# Substitutions in a nanobody against a methyltransferase

The target is a methyltransferase type 12 domain-containing protein from Arthrodermataceae.

Target sequence: MSNVAATNEAHFNASASTYESRFAEALRIIGNEVGERSGWICPRWADMTGNAKSFRMLDYACGAGSMTRALLSHVSEVIGIDISQNMVEEYNKNITALGLPADKMFAKKGNLLSEKPSEEFSEPEYFNFDLVIIGFALHHFESPAFAMKRLVERLAPGGILVVLDFTEHTLKVEEGVTASGFGPGLRRQFEDAGVGDEFDYVIPDRGVMHGKPPKELRYFLARGERPKSTTLQS

Starting nanobody, numbered sequentially along the chain: QVQLQESGGGLVQPGGSLRLSCAASGFDFDKVTSSWVRQAPGEGREWVSSIIGPRTLPYYADSVKGRFTIARDNVKNTLYLLMDSLKSDDTAVYYCARTDLFTLEQSWGQGTQVTVSS

Structure prediction before any mutation:
């Protein structure tokens, strides 16, 4: 009885936030879409429930960890990396709220895409991830192609790169690309980065409200794999 | 309307065992982290154990690892904590909680008292 009232109060307080609640809702919609597509992202996960099997994920430009949370039930370890100290602190606070040990799932401030990343990120624990995900950040880099190549270096052989971004940002990346050229252009970007195996993408029917003022934006999810054997094209 | 109700607490001697139960409703176990959290007299809440969604992957605090087992029964909508080799340090009110994987919204039970007398 009193617990139900306290629960409702907490829920009401979380949802009564100001202007910022619109961005939280967009992240919730996207996170649910990612979670529901987990079998499409990594078909092997269907056989990994309740298992001691290791599955390591890098959440790059992780923010407060919405992508980590969307896939949390499928991964044993996550390292989040973000250039913003505030986002890193929020990420780690959220992991604590989930009751998980900080030595298995945590974020660090960093930039893997600089020409000389911090020496810390040369340590073995920052390599051989089974999955690397980057959400709504790739379009901010001067060279998205370079960024993708640097992220692919963090994958184990057979590892999966997942990219989310707004479709209009991707169409602007290649001058002259029309809507009909979106898919082939995206495939080429994955192939050029060395993760073209089993490439696929989707554009969910439901967009999200984003921006100031808010408008509905369409976004995509794309996935591709690094070859399991020594790559022949490098 | 999320509801969580703990039971199974009581008085036990050191070295003894207890099984706590948490009857749950109003949410899908596969979309949350389900947790046990305890609070000893005069102390803050201490995370004990969690089990996550469809993977049912358990996690334990170092202080209880090897002695406690978290389990989940999706048919009965019940979360369990099997506590063995109890010590006086385990004396606390034990809460079950769920944390939504997407929103991080938390819901808590009213708690059940565990007392390990020495």
């Amino acid at each position: 009885m009193s617990n139900v009232a306290a629960t409702n109060e907490a829920h009401f307080n979380a949802s009564a936030s100001t202007y910022e609640s619109r961005f939280a809702e967009a992240l919730r919609i996207i996170g649910n879409e990612v979670g529901e597509r987990s079998g499409w992202i990594c078909p092997r996960w269907a056989d990994m429930t309740g298992n001691a099997k290791s599955f390591r994920m890098l959440d790059y430009a992780c923010g407060a960890g919405s992508m980590t949370r969307a896939l949390l039930s499928h991964v044993s370890e996550v390292i989040g990396i973000d250039i913003s100290q505030n986002m890193v602190e929020e990420y780690n606070k959220n992991i604590t709220a989930l009751g998980l040990p900080a030595d298995k799932m945590f974020a660090k401030k960093g930039n893997l895409l600089s020409e000389k990343p911090s020496e810390e990120f040369s340590e073995p624990e920052y390599f051989n991830f089974d999955l690397v995900i980057i959400g709504f950040a790739l379009h901010h880099f001067e060279s998205p192609a370079f960024a993708m190549k640097r992220l692919v270096e963090r994958l184990a052989p057979g590892g999966i790169l997942v990219v989310l971004d707004f479709t209009e940002h991707t169409l602007k990346v290649e001058e002259g690309v029309t809507a009909s050229g979106f898919g082939p252009g995206l495939r080429r970007q994955f192939e050029d980065a060395g993760v073209g195996d089993e490439f696929d993408y989707v554009i969910p029917d439901r967009g999200v409200m984003h921006g100031k003022p808010p408008k509905e934006l369409r976004y995509f999810l794309a996935r591709g794999e690094r070859p399991k054997s020594t790559t022949l094209q490098s | 309307q999320v509801q969580l109700q703990e039971s199974g607490g009581g008085l036990v001697q050191p070295g003894g065992s207890l099984r706590l139960s948490c009857a749950a409703s109003g949410f899908d176990f596969d979309k949350v982290t389900s947790s046990w959290v305890r609070q000893a007299p005069g102390e803050g809440r201490e995370w004990v154990s969690s089990i996550i969604g469809p993977r049912t992957l358990p996690y334990y605090a170092d202080s209880v690892k090897g002695r406690f087992t978290i389990a989940r029964d999706n048919v009965k909508n019940t979360l369990y904590l099997l506590m063995d080799s109890l010590k006086s340090d385990d004396t606390a009110v034990y809460y079950c909680a769920r944390t939504d994987l997407f929103t991080l919204e938390q819901s808590w039970g009213q708690g059940t008292q565990v007392t390990v007398s020495s």

Every structure and effect described here is a computed prediction, not a measurement.

1. Is predicted binding enhanced by the Y59->D variant? No, it is diminished, so the starting nanobody remains the working design. In CDR2, Y59 rests against target L100 and P101. Aspartate offers this nonpolar patch a charge instead of a ring, which may explain why the variant has no reliable placement.

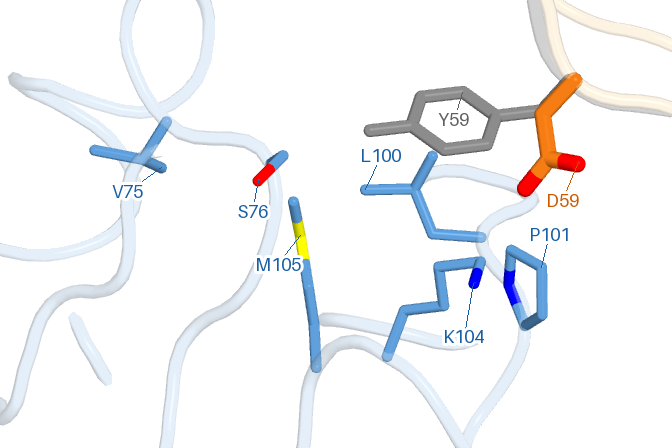
Y59->D laid onto the earlier pose, with the old side chain gray, the new one orange, and target residues including L100 and P101 blue. Only one of the repeated predictions is pictured each time, with dashes for its possible hydrogen bonds; the text goes by what most predictions agree on, which may be fewer bonds.

2. Where does L57->Y land relative to the working design? Above it in the predictions, and it is kept. The CDR2 leucine only grazes target V75, whereas tyrosine lies against target K53 and S76. Its longer reach may help, though the binder also shifts and its Y59 gains a hydrogen bond to the target's S76 backbone.

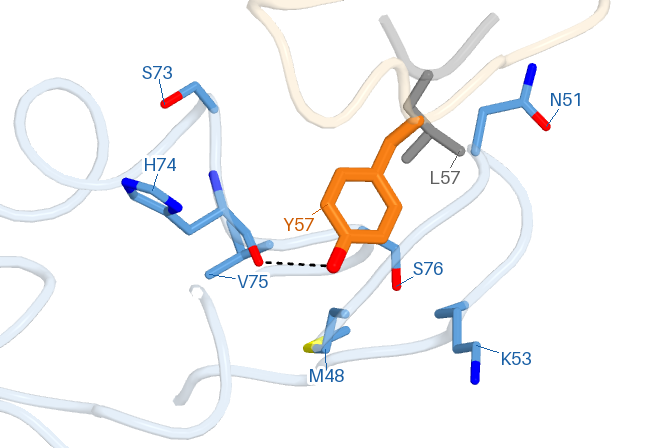
L57->Y with target K53, V75 and S76.

3. True or false: P54->G makes the nanobody a weaker binder. False; predicted binding barely shifts, and proline stays. This CDR2 proline touches target S73, while glycine makes no lasting contact, suggesting that the touch is worth little here.

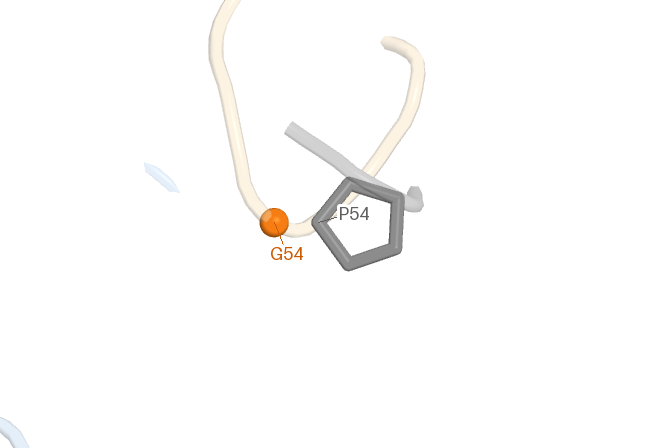
P54->G, with the old binder laid onto the new pose and no target residue close enough to draw.

4. Does S50->D weaken binding? Yes, the predicted loss is large. S50 in CDR2 hydrogen-bonds to the backbone of target G99, and with aspartate no convincing complex forms. A charge is probably hard to accommodate so close to that backbone.

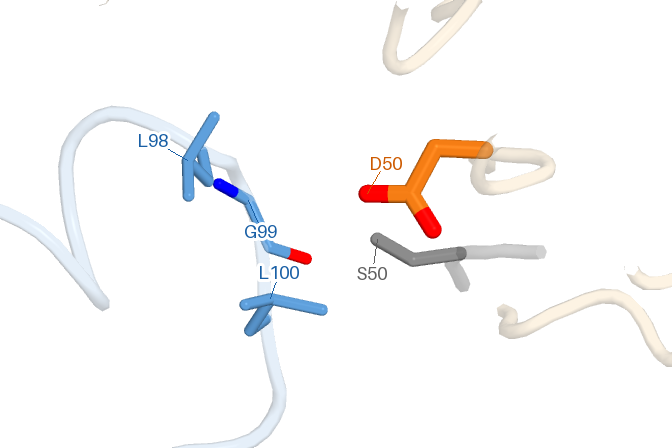
S50->D with target L98, G99 and L100.

5. Is binding enhanced by T99->W? No, it is predicted to diminish. In CDR3, both side chains contact target L98, but only threonine hydrogen-bonds to the target's A97 backbone. The binder shifts, probably to fit the bulky ring, and its W47, S50 and Y59 lose their bonds to the target backbone. A new salt bridge from binder K31 to target E36 apparently cannot compensate.

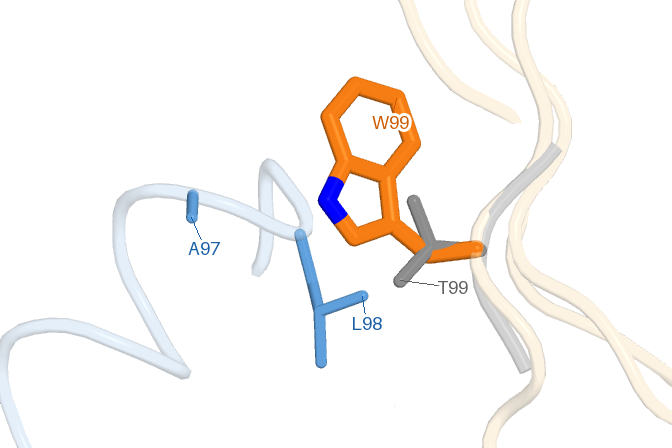
T99->W near target A97 and L98, with the old binder laid onto the new pose.

6. Where does I52->E land relative to the working design? Far below it, by prediction. I52 in CDR2 nestles against target L72, S73 and L100. Glutamate leaves the binder without a dependable pose, plausibly because burying a charge between leucines is costly.

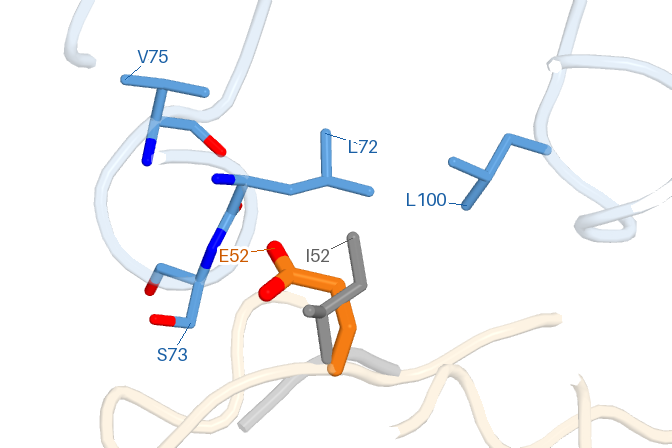
I52->E laid onto the earlier pose, near target L72, S73 and L100.

7. True or false: R55->L + E105->L makes a weaker binder. True, predicted binding weakens. In CDR2, R55 contacts target S73 and H74, while leucine contacts target M48 and H74. Position 105 in CDR3 has no stable contact either way, and the cost cannot be assigned to one substitution.

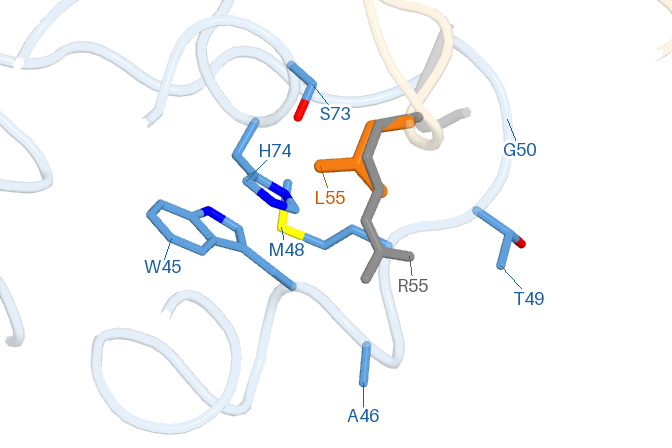
R55->L with target M48, S73 and H74.

8. Does Q106->V weaken binding? Yes, it is predicted to. Q106 in CDR3 hydrogen-bonds to the backbone of target A97. Valine is shorter, has no polar group and merely brushes that residue, so the missing bond is the likely cause.

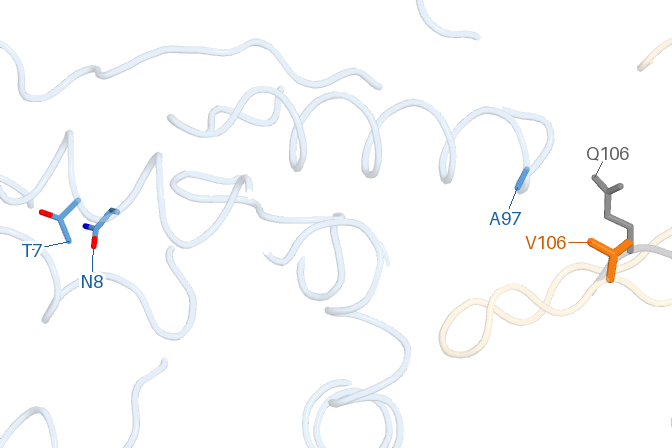
Q106->V with target T7, N8 and A97.

9. Is predicted binding enhanced by L104->T? No, it is greatly diminished. L104 in CDR3 sits against target N94 and L98, and the threonine variant cannot be placed with confidence. This working design may depend on the larger nonpolar side chain to seat the loop.

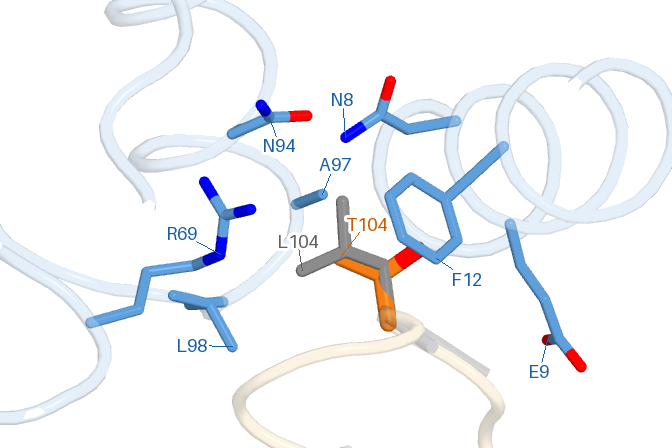
L104->T with target R69, N94 and L98.

10. Where does P58->G land against the working design? Below it in predicted binding. The CDR2 proline only skims target N51, and glycine holds no contact. The pose moves, bringing binder L101 against target L72. The contacts hardly explain the loss, though proline's stiffness may support the loop.

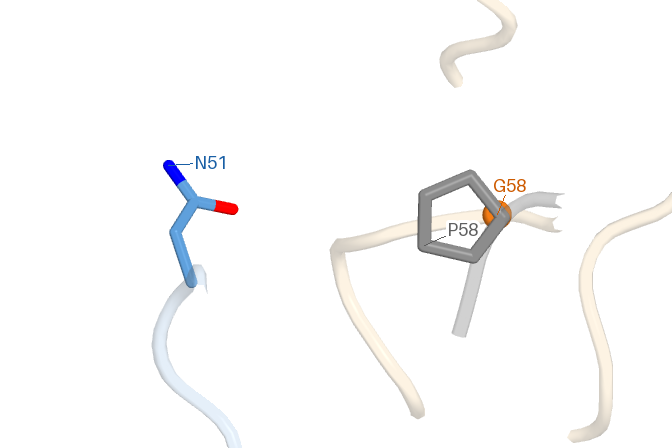
P58->G with target N51.

11. True or false: L101->F makes a weaker binder. False, it is predicted to be much stronger and becomes the working design. This CDR3 position keeps its backbone hydrogen bond to target R69, and the ring adds contacts with target L72 and S73. Covering that surface probably outweighs binder R55 losing touch with target S73.

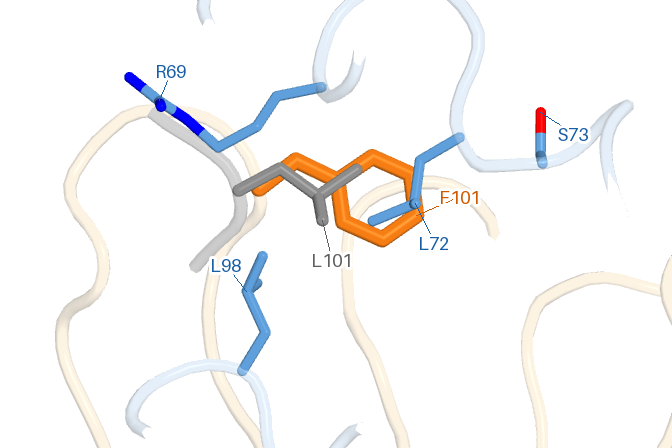
L101->F with target R69, L72 and S73.

12. Does D100->V + Q106->F weaken binding? Yes, sharply in the prediction, with no trustworthy pose. Of these CDR3 residues, D100 only grazes target L98, while Q106 bonds to the target's A97 backbone. A phenylalanine side chain cannot make that bond, although either substitution could be responsible.

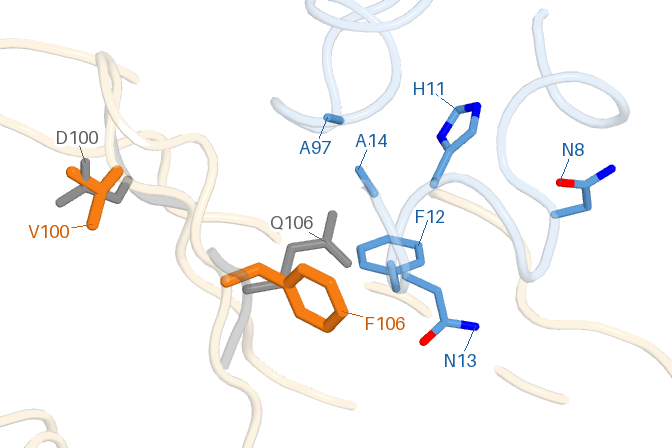
D100->V + Q106->F with target N8, F12 and A97.

13. Is binding enhanced by T33->V + T99->A? Yes, predicted binding improves, and both are carried forward. V33 in CDR1 still contacts target L98 and L100, and A99 in CDR3 still contacts target L98. The threonines' bonds to the target backbone at L98 and A97 disappear, as does packing of binder W47 and I52 against target G99 and S73, respectively. Small nonpolar groups may suit this leucine patch, but neither substitution is tested alone.

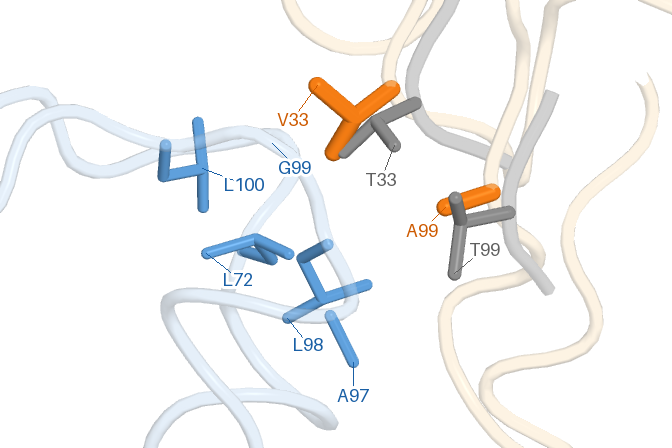
T33->V + T99->A with target A97, L98 and L100.

14. Where does Y57->F land relative to the working design? On par in the predictions, so tyrosine stays. Here Y57 contacts target S76, while phenylalanine also reaches target A52, K53, H74 and V75, and binder Y59 stops leaning on target S76. The hydroxyl seems dispensable, and the broader contact brings no clear gain.

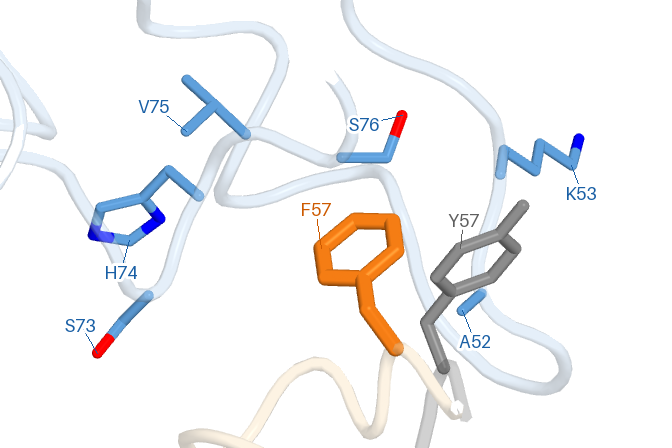
Y57->F near target K53, V75 and S76, with the old binder laid onto the new pose.

15. True or false: S50->H + F101->Y makes a weaker binder. True, it is predicted to be far weaker, with no reliable placement. Beforehand, binder S50 bonds to the target's G99 backbone, while binder F101 contacts target L72 and bonds through its backbone to target R69. Histidine may crowd the serine's site, but the added hydroxyl at 101 could also hurt.

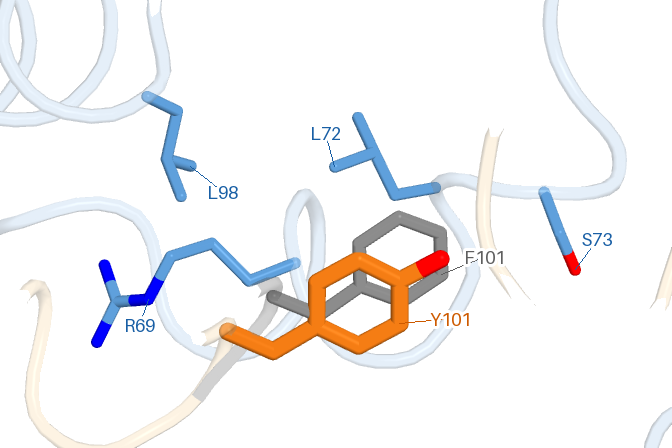
F101->Y with target R69, L72 and S73.

16. Does L104->T weaken binding in the current working design? No, predicted binding looks unaffected, and leucine stays. Threonine keeps the contacts with target N94 and L98. Binder P54 gains contact with target S73, while binder F101 loses its bond to target R69. The contrast with variant 9 suggests that the substitutions kept since then reduce reliance on leucine.

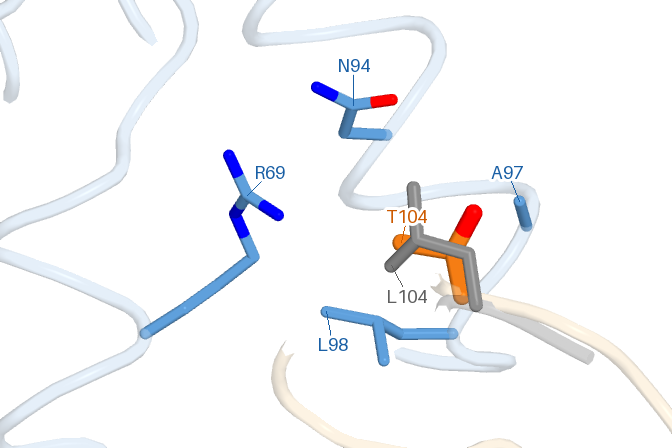
L104->T with target N94, A97 and L98.

17. Is binding enhanced by P54->G in the current working design? Yes, it is predicted to be, and glycine is kept. Proline has no lasting contact here, while glycine lightly brushes target T49, G50 and S73. The binder's G53 backbone gains a hydrogen bond to target S73, and its R55 gains one to the target's A52 backbone. Binder Y57 picks up target N51, though it and Y59 lose packing against target S76. Flexibility may let CDR2 settle in a way unavailable to variant 3.

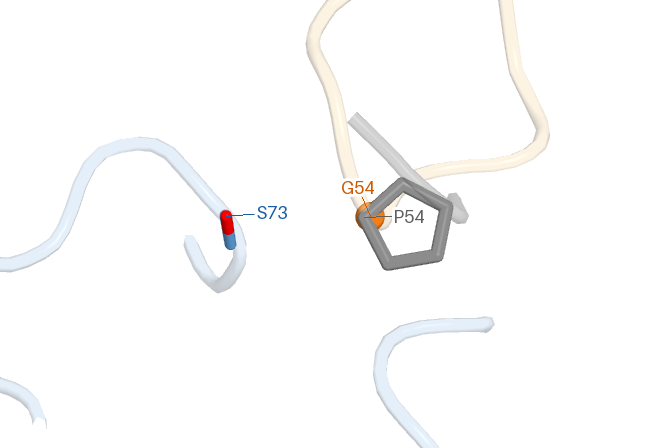
P54->G with target S73.

The best design overall carries T33->V + P54->G + L57->Y + T99->A + L101->F. It has a confidently modelled interface and is predicted to bind far better than the start.

Final sequence: QVQLQESGGGLVQPGGSLRLSCAASGFDFDKVVSSWVRQAPGEGREWVSSIIGGRTYPYYADSVKGRFTIARDNVKNTLYLLMDSLKSDDTAVYYCARADFFTLEQSWGQGTQVTVSS

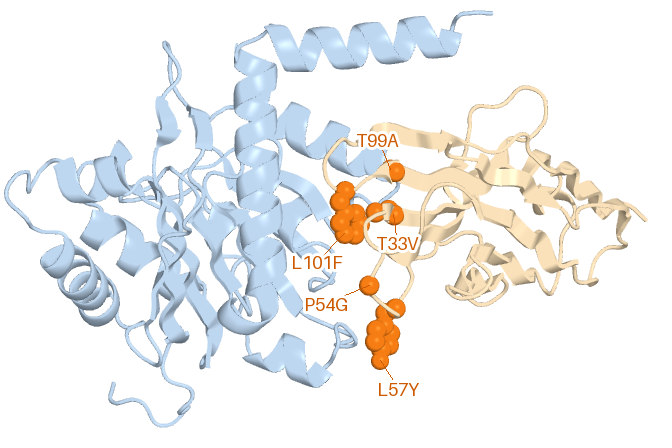
The final complex, with the target pale blue, the binder pale orange and side chains that differ from the start as orange spheres.

What does this target want from a binder? The predictions favor nonpolar cover for target L72, L98, L100 and P101. On the binder, that means isoleucine at 52, aromatic rings at 59 and 101, and the small pair V33 and A99. Leucine is the safer choice at 104, although threonine is tolerated in one improved design. An aromatic ring at 57 suits the nearby target loops, and glycine at 54 helps only in some sequence contexts.

The predictions also favor hydrogen bonds to the target's backbone, from binder W47 and S50 to G99, Y59 to S76, R55 to A52 and V75, and Q106 to A97. They argue against acidic side chains at binder positions 50, 52 and 59, a bulky ring at 99, glycine at 58, and a nonpolar replacement for Q106.